Minibinder design against a Marinimicrobia GAF domain

A proline in a surface loop, flanked by a phenylalanine and a glycine, marks the site on this target, a GAF domain-containing protein from a Marinimicrobia bacterium. Nearby lie a pair of valines and several glutamates. The binder is a helical protein of 64 residues. All structures and binding effects here are computed, and confirming them would take experiments.

Target sequence: MNAKAERYQKVMTTLDALIGTKEGKYEVDDIGKMALISWALKHHFPEFIFVGFYIASRTKILTIGPYQGDVMACGTIPFGKGVCGVAAETGETVIVEDVDQFPGYISCDSETKSEIVVPVMRDGEVTALLDVDCGQKNSFDATDENGLQETVKRFLKV

Starting binder: MEALERLKRIYDNFDEDVVELVAEALKALRAEKDIRAYKIYKTIFKQAANDEETAERIDRLLEQ

This is the structural model for those sequences.
Amino acid sequence: MNAKAERYQKVMTTLDALIGTKEGKYEVDDIGKMALISWALKHHFPEFIFVGFYIASRTKILTIGPYQGDVMACGTIPFGKGVCGVAAETGETVIVEDVDQFPGYISCDSETKSEIVVPVMRDGEVTALLDVDCGQKNSFDATDENGLQETVKRFLKV
Amino acid sequence: MEALERLKRIYDNFDEDVVELVAEALKALRAEKDIRAYKIYKTIFKQAANDEETAERIDRLLEQ
Repeated sequence: MNAKAERYQKVMTTLDALIGTKEGKYEVDDIGKMALISWALKHHFPEFIFVGFYIASRTKILTIGPYQGDVMACGTIPFGKGVCGVAAETGETVIVEDVDQFPGYISCDSETKSEIVVPVMRDGEVTALLDVDCGQKNSFDATDENGLQETVKRFLKV
Repeated sequence: MEALERLKRIYDNFDEDVVELVAEALKALRAEKDIRAYKIYKTIFKQAANDEETAERIDRLLEQ
């Protein structure tokens, strides 16, 4: 297991502790899970300059949800537009090695150089997106896709 | 790989006159079984189309 994959394992251990309650009296809701996931990812990957969720609406609009990071997030993004909009429209993970080379990139800040977006799917529909940005090009690969997809699976599980 | 680079270059000057070139490159992605890239770039170009007719023409060419 490479060093990045080990960091994602530490994220999973952190999330299991944060979301798994031994008392069972209160459950963490979706907003809380998103906040805790964003925190755990940022905690173990301080180099991520944005880690957060967009919430999909029935009107095909993404709205900013819980996030961590120092860069300004777009408040709303239509399906089909930008990295997030393409991920929402296609239901596919989108890995952007260099935002300057991504056709139709929407910039809400100048610091992002690479990005990965993982859709949260329920019953074949995108209900949210997990969005992660770095300030360096080529920051994301298959290890990040696998780790972030595992994070989304934990979000979807009770 | 070569199809992805063509699509990126076409995007800079995309209009209705190059829709057939877009469709050819998208078909190449599909033939290479790069289905994720196919879906992503099809979406990008349909969004870049400024009218519904051009976006629909992309779909029609891909169905052939």

The binder initially meets the site with Y11 on helix 1 and with R36, K39, I40, Y41, T43, I44 and Q47 on helix 3. All mutations are in the binder, and every residue numbered 79 or above belongs to the target. Each round is compared with the parent sequence, the best design up to that point.

Round 1 combines T43N and I44W. T43 rests against target E89, and I44 against F102 and P103. Computed binding goes down sharply, and no reliable complex emerges. Tryptophan may be too bulky for this spot, though the more polar asparagine could also be responsible.

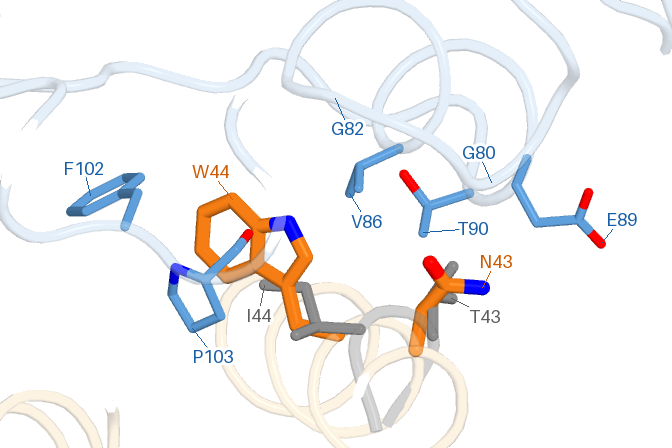
I44W and T43N near target E89, F102 and P103, with old side chains gray, new ones orange and target residues blue. Dashes in these pictures mark polar contacts in a single prediction; the description keeps to bonds found in a majority of the models.

Round 2 tries Y11I and I40V. Y11 lies on target P103 and hydrogen bonds to the G104 backbone, while I40 covers V86 and V94. The variant ranks far worse. Its placement is too uncertain to read contacts from, but losing both an aromatic ring and some aliphatic bulk plausibly leaves too little packing.

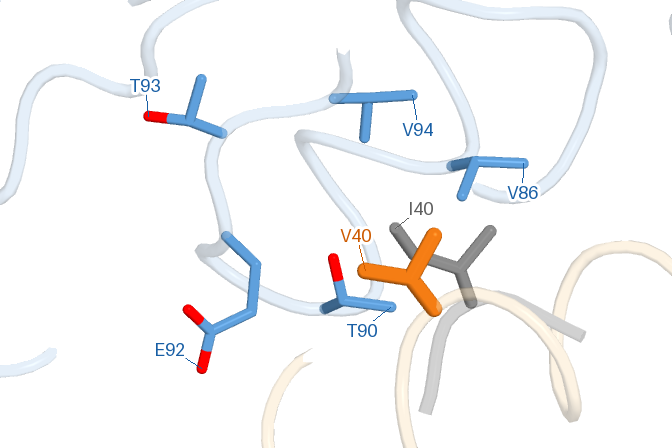
I40V beside target V86 and V94.

Round 3 pairs Y11Q, again replacing the ring on P103, with Q47M, where the glutamine touches target G80. The modelled interface deteriorates greatly. M47 reaches G80 and K81, but Q11 only grazes Q101 and P103, Y41 leaves P103, and I40 shifts from V86 toward E92. New contacts from K39 and T43 to target T90 apparently cannot offset the looser hold on the proline.

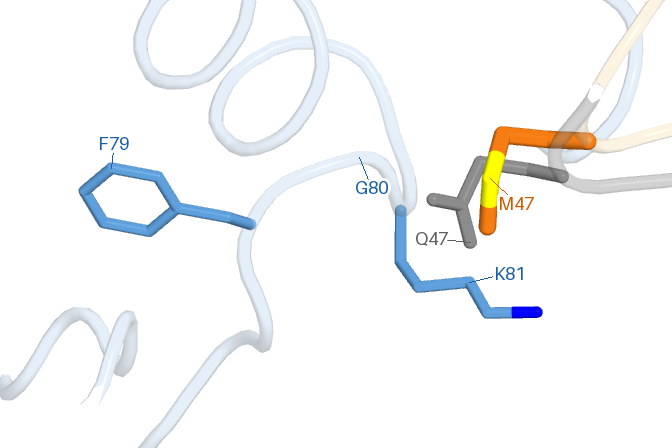
Q47M beside target F79, G80 and K81.

In round 4, Y11F and Y41W replace the tyrosines that lie against target P103. The pair is predicted to weaken binding. Both new rings still meet the proline, but phenylalanine has no hydroxyl and the hydrogen bond to G104 disappears. That loss or the larger ring at 41 could explain the decline.

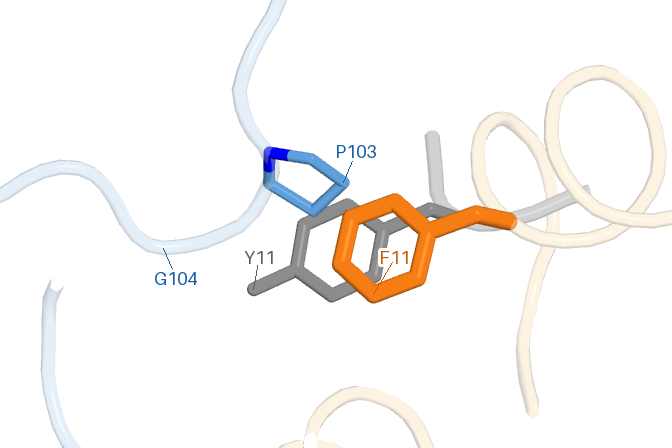
Y11F beside target P103 and G104.

Round 5 makes R36W and Y41F. R36 leans on target E92 and forms salt bridges with E92 and E145, and Y41 contacts P103. This is predicted to be very harmful, and the binder finds no dependable position. Removing a positive charge from between the glutamates seems the likelier cause, although Y41F is not tested alone.

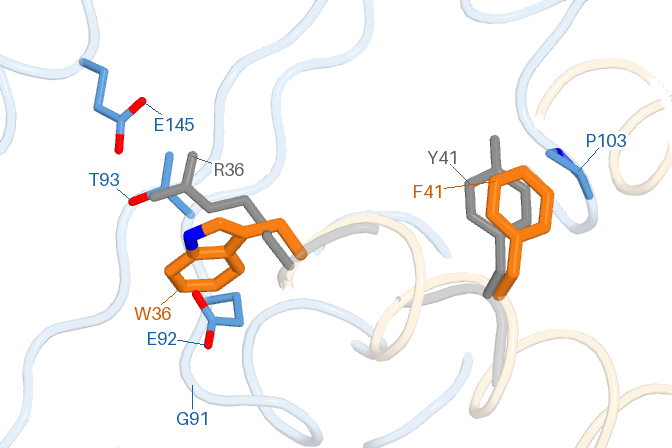
R36W and Y41F laid onto the earlier design's pose, with target E92, E145 and P103.

Round 6 introduces I40M and I44T, replacing the isoleucines on target V86 and V94 and on F102 and P103, respectively. Computed binding drops steeply, leaving no trustworthy pose. A flexible methionine and a smaller, polar threonine may fit this nonpolar surface poorly.

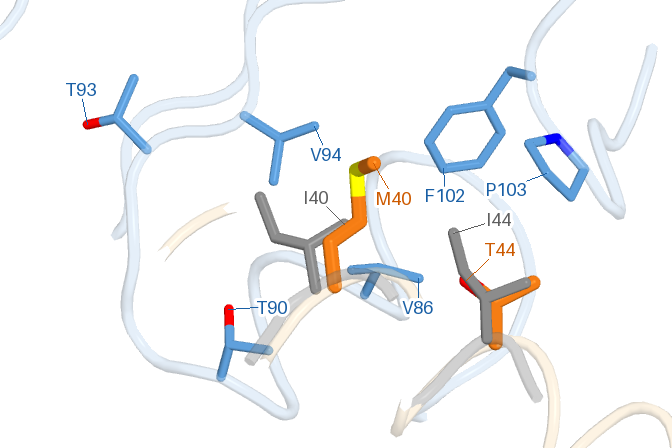
I40M and I44T with target V86, V94, F102 and P103.

Round 7 takes I40V, shortening the residue on target V86 and V94, together with Q47H next to G80. The ranking is about level, so the parent sequence stays. V40 keeps V86 but loses V94. H47 touches G80 and E89 and hydrogen bonds to the latter, and T43 gains T90. These gains and losses may cancel. Since I40V is tolerated here, Y11I becomes the stronger suspect in round 2.

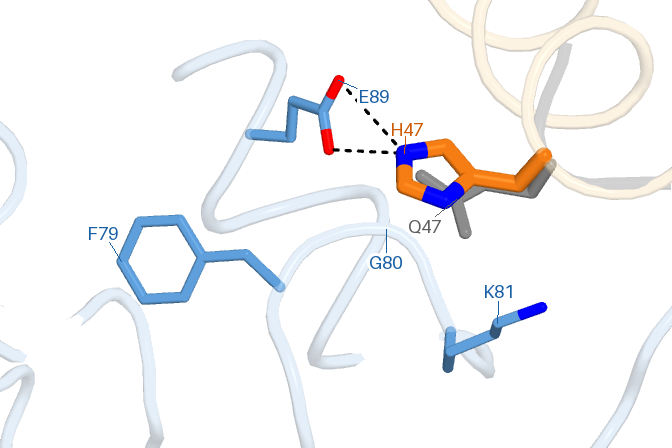
Q47H near target G80, K81 and E89.

Round 8 tests T43V and Q47S, where the threonine touches target E89 and the glutamine G80. The modelled interface improves, and both mutations enter the parent sequence. V43 nestles among G80, V86, E89 and T90. S47 sits against G80 and K81, hydrogen bonding to the G80 backbone and, through its own backbone, to K81. Binder K8 also gains P103, while K39 loses T90. Swapping threonine's hydroxyl for a methyl probably suits the surface around V86, and a short serine may let the helix approach the loop, but the two effects cannot be separated.

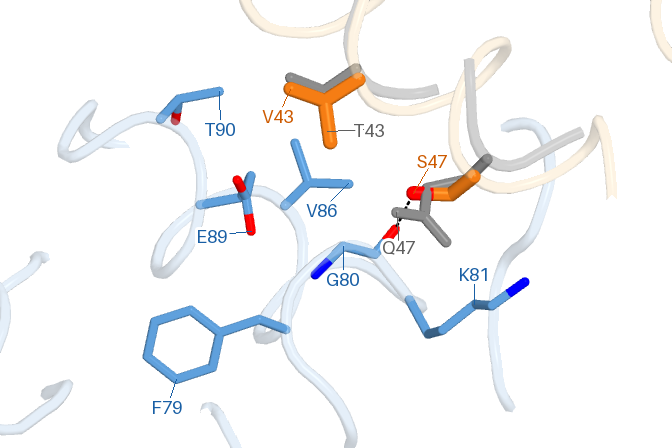
T43V and Q47S with target G80, K81, V86, E89 and T90.

Round 9 combines Y41L, at a ring touching target P103, with N50Q, in a binder loop that makes no lasting target contact. The design ranks much worse. Neither new residue holds on to the target, which suggests that leucine cannot stand in for the ring against the proline.

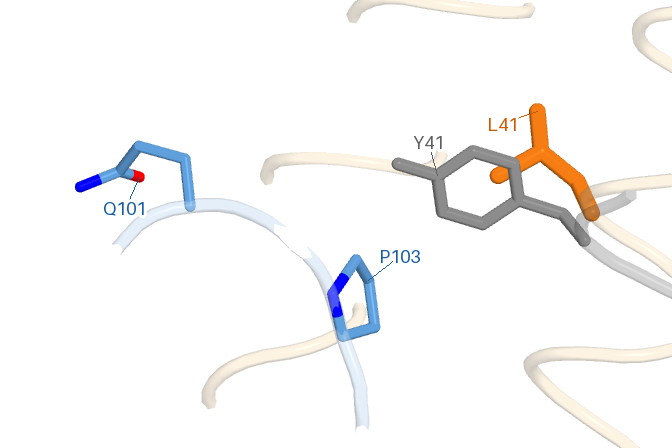
Y41L near target Q101 and P103.

Round 10 brings Y41F and V43M. Y41 borders target P103, and V43 occupies the space among G80, V86, E89 and T90. The pair is predicted to weaken binding severely, with no settled arrangement of the complex. Methionine may be too long for valine's niche. However, Y41F is also present in round 5, so the missing hydroxyl could matter too.

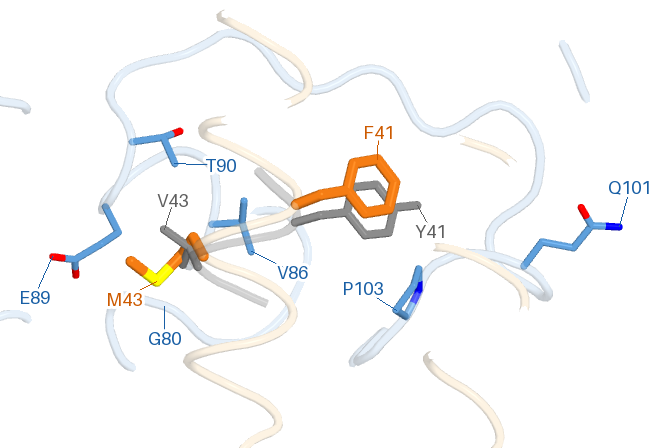
V43M and Y41F with target V86, E89, T90 and P103.

In round 11, K39L replaces a lysine salt-bridged to target E92, and I40Q replaces the isoleucine on V86 and V94. Computed binding goes down. Q40 still reaches both valines, but L39 merely brushes T90, and R36 also loses its hold on E92. Leaving that glutamate without its positive partners is a likely cost, as is putting an amide on a nonpolar patch.

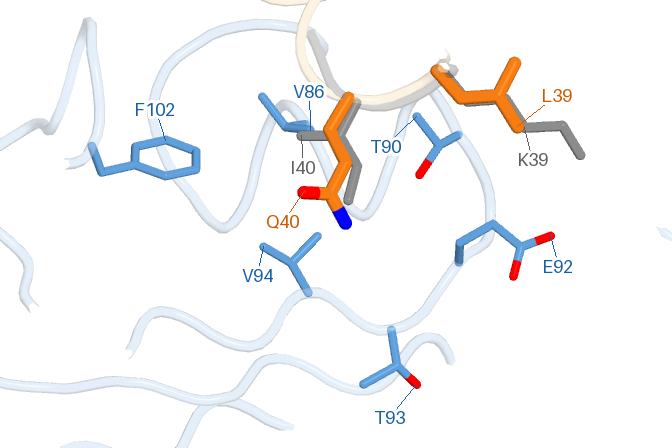
I40Q and K39L with target V86, T90, E92 and V94.

Round 12 makes R36S and I44L, changing the arginine paired with target E92 and E145 and the isoleucine on F102 and P103. The result ranks far worse and has no credible pose. Serine is short and uncharged, so it presumably cannot serve the glutamates, and leucine's different branching may add to the cost.

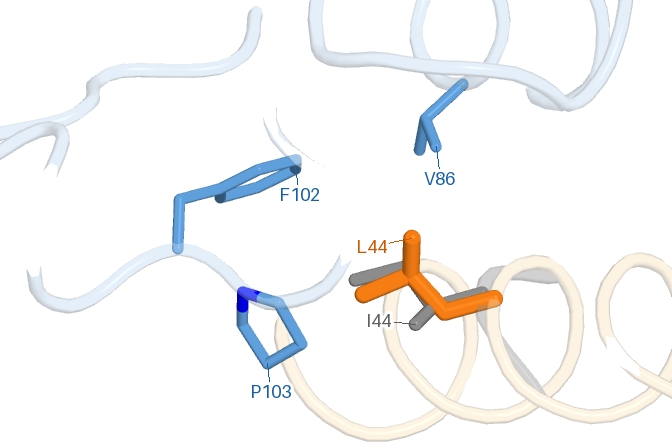
I44L beside target V86, F102 and P103.

Round 13 tries L4I in helix 1 and V18T in helix 2, where neither original residue steadily touches the target. Together they are predicted to be helpful, and both join the parent sequence. The new residues also stay off the target, though K39 regains T90. The contacts do little to explain the gain, which might come from a small adjustment within the binder.

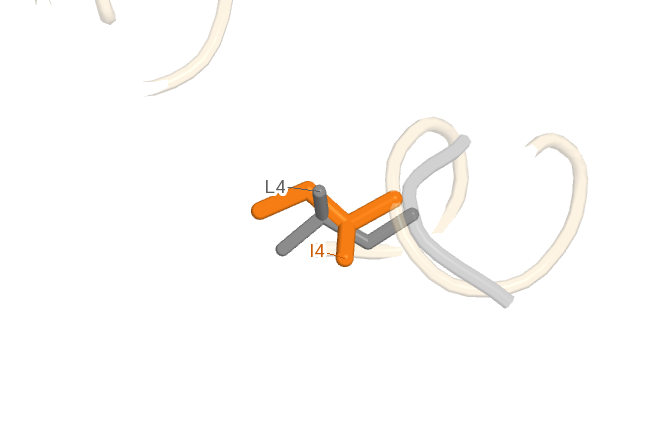
L4I, with no target residue close enough to draw.

Round 14 pairs R36V, at the salt bridges to target E92 and E145, with A48E, at an alanine without regular target contact. The modelled interface deteriorates badly. V36 still touches E92 but makes no salt bridge, and E48 finds no partner. The lost charge pairing is the most direct explanation, although adding a negative charge near an acidic site could contribute.

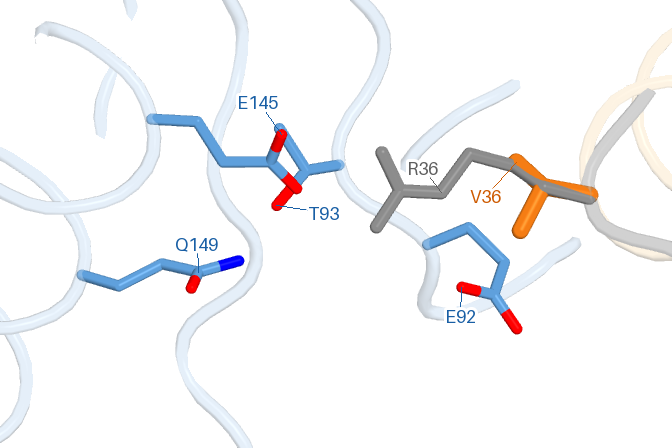
R36V near target E92 and E145.

Round 15 introduces K8I, where the lysine lies on target P103, and L21E, at a helix 2 residue out of contact with the target. The pair is predicted to be harmless but brings no gain, and it is not kept. I8 maintains the P103 contact and E21 makes none. Position 8 therefore seems to contribute through its carbon chain more than its charge.

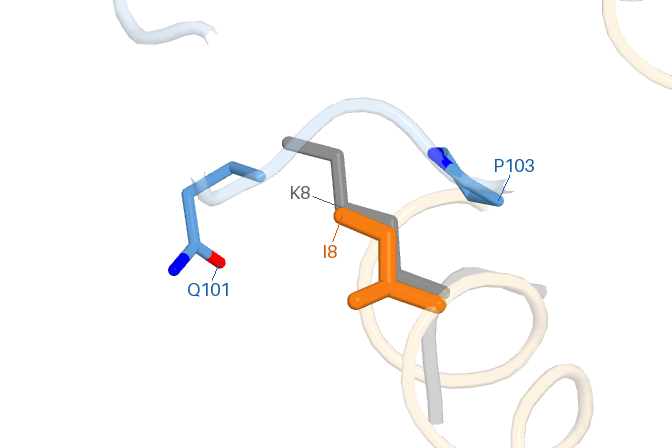
K8I near target Q101 and P103.

Round 16 combines Y11R and R36L. In the current parent sequence Y11 rests on target P103 and G104, while R36 bridges E92 and E145. Computed binding falls a long way, and the binder cannot be placed with confidence. Losing either the ring on the proline or the charge at the glutamates could account for this.

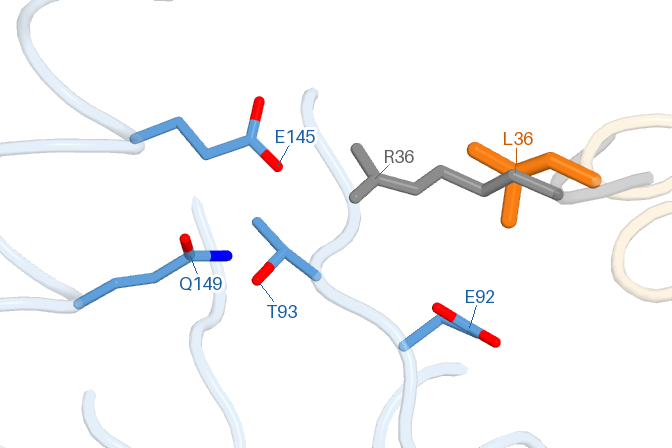
R36L near target E92 and E145.

Round 17 tests K8P and I44L, at residues touching target P103 and, for I44, also F102. The variant is predicted to be strongly harmful. L44 retains both contacts and I40 gains E92, but P8 disengages, Y11 loses G104, Y41 loses P103 and K39 loses T90. Proline probably distorts helix 1, whereas isoleucine at 8 is tolerated. I44L remains suspect because it also features in round 12.

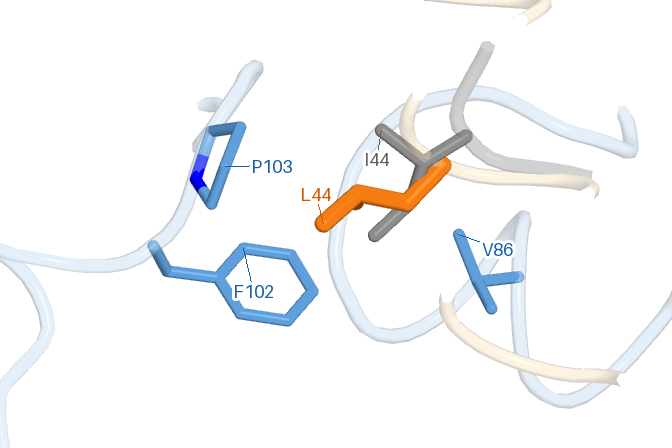
I44L with target V86, F102 and P103.

Round 18 makes R36T and I40W, replacing the partner of target E92 and E145 and the residue over V86 and V94. It ranks far below the parent sequence. W40 still covers the valines and K8 gains a hydrogen bond to Q101, but T36 has no stable contact, and K39 and V43 both leave T90. Beyond the lost salt bridges, the large ring may push helix 3 outward.

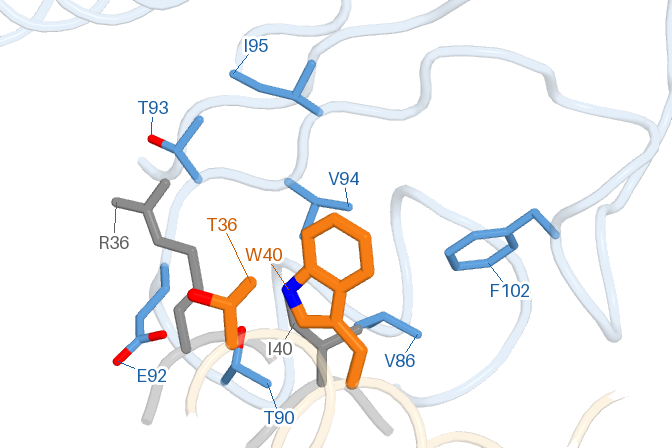
I40W and R36T with target V86, T90, E92 and V94.

Round 19 pairs Y11G, removing the side chain on target P103 and G104, with R36K at the arginine bridging E92 and E145. The modelled interface deteriorates markedly. G11 scarcely reaches P103, Y41 loses it, and I40 moves from V86 toward E92. K36 touches E92 but keeps only the E145 salt bridge, and K39 no longer lies against E92. New polar contacts, from K8 to target E97 and from K39 to the T90 backbone, do not compensate. The missing ring probably matters most, though lysine may also be an incomplete substitute for arginine.

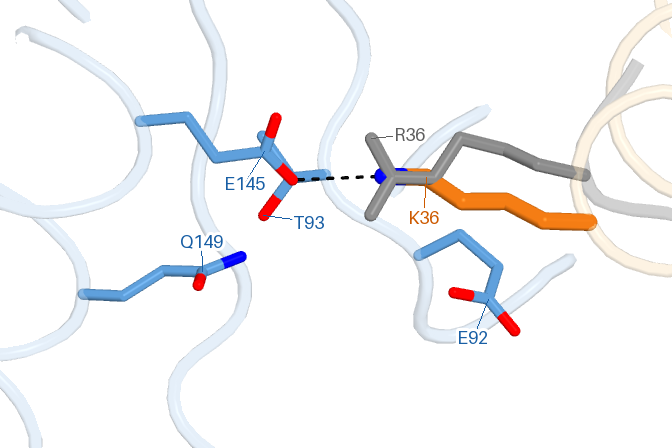
R36K near target E92 and E145.

The best design is the one from round 13, carrying L4I, V18T, T43V and Q47S. It ranks far better than the starting binder, and its interface is predicted with confidence.

Final binder: MEAIERLKRIYDNFDEDTVELVAEALKALRAEKDIRAYKIYKVIFKSAANDEETAERIDRLLEQ

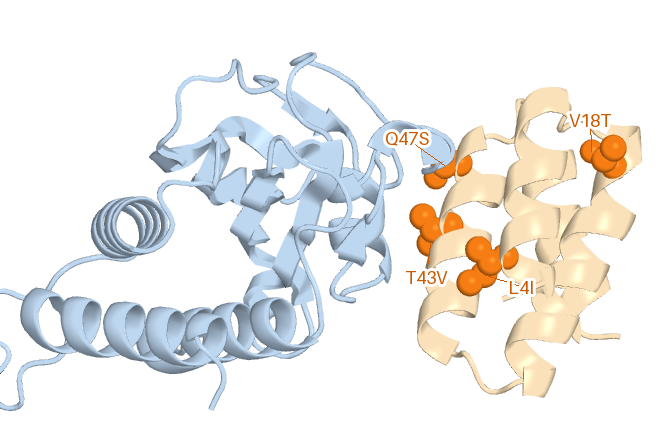
The final complex, with the target pale blue, the binder pale orange and side chains that differ from the start as orange spheres.

Because mutations come in pairs, the preferences of single positions are inferences. Around target P103, the predictions favor tyrosines at binder positions 11 and 41, with lysine or isoleucine at 8. At the acidic edge they favor R36, spanning target E92 and E145, supported by K39 on E92. Between these regions they favor medium-sized, branched nonpolar residues: I40 on target V86 and V94, I44 on F102 and P103, and V43 among G80, V86, E89 and T90. A small serine at 47 supplies hydrogen bonds to the target's G80 and K81.

The same predictions argue against removing the rings at 11 or 41, dropping the positive charges at 36 or 39, placing larger or more polar side chains at 40, 43 or 44, and putting proline in helix 1. Even conservative swaps such as Y41F and I44L call for caution, since they appear only in designs that rank far worse.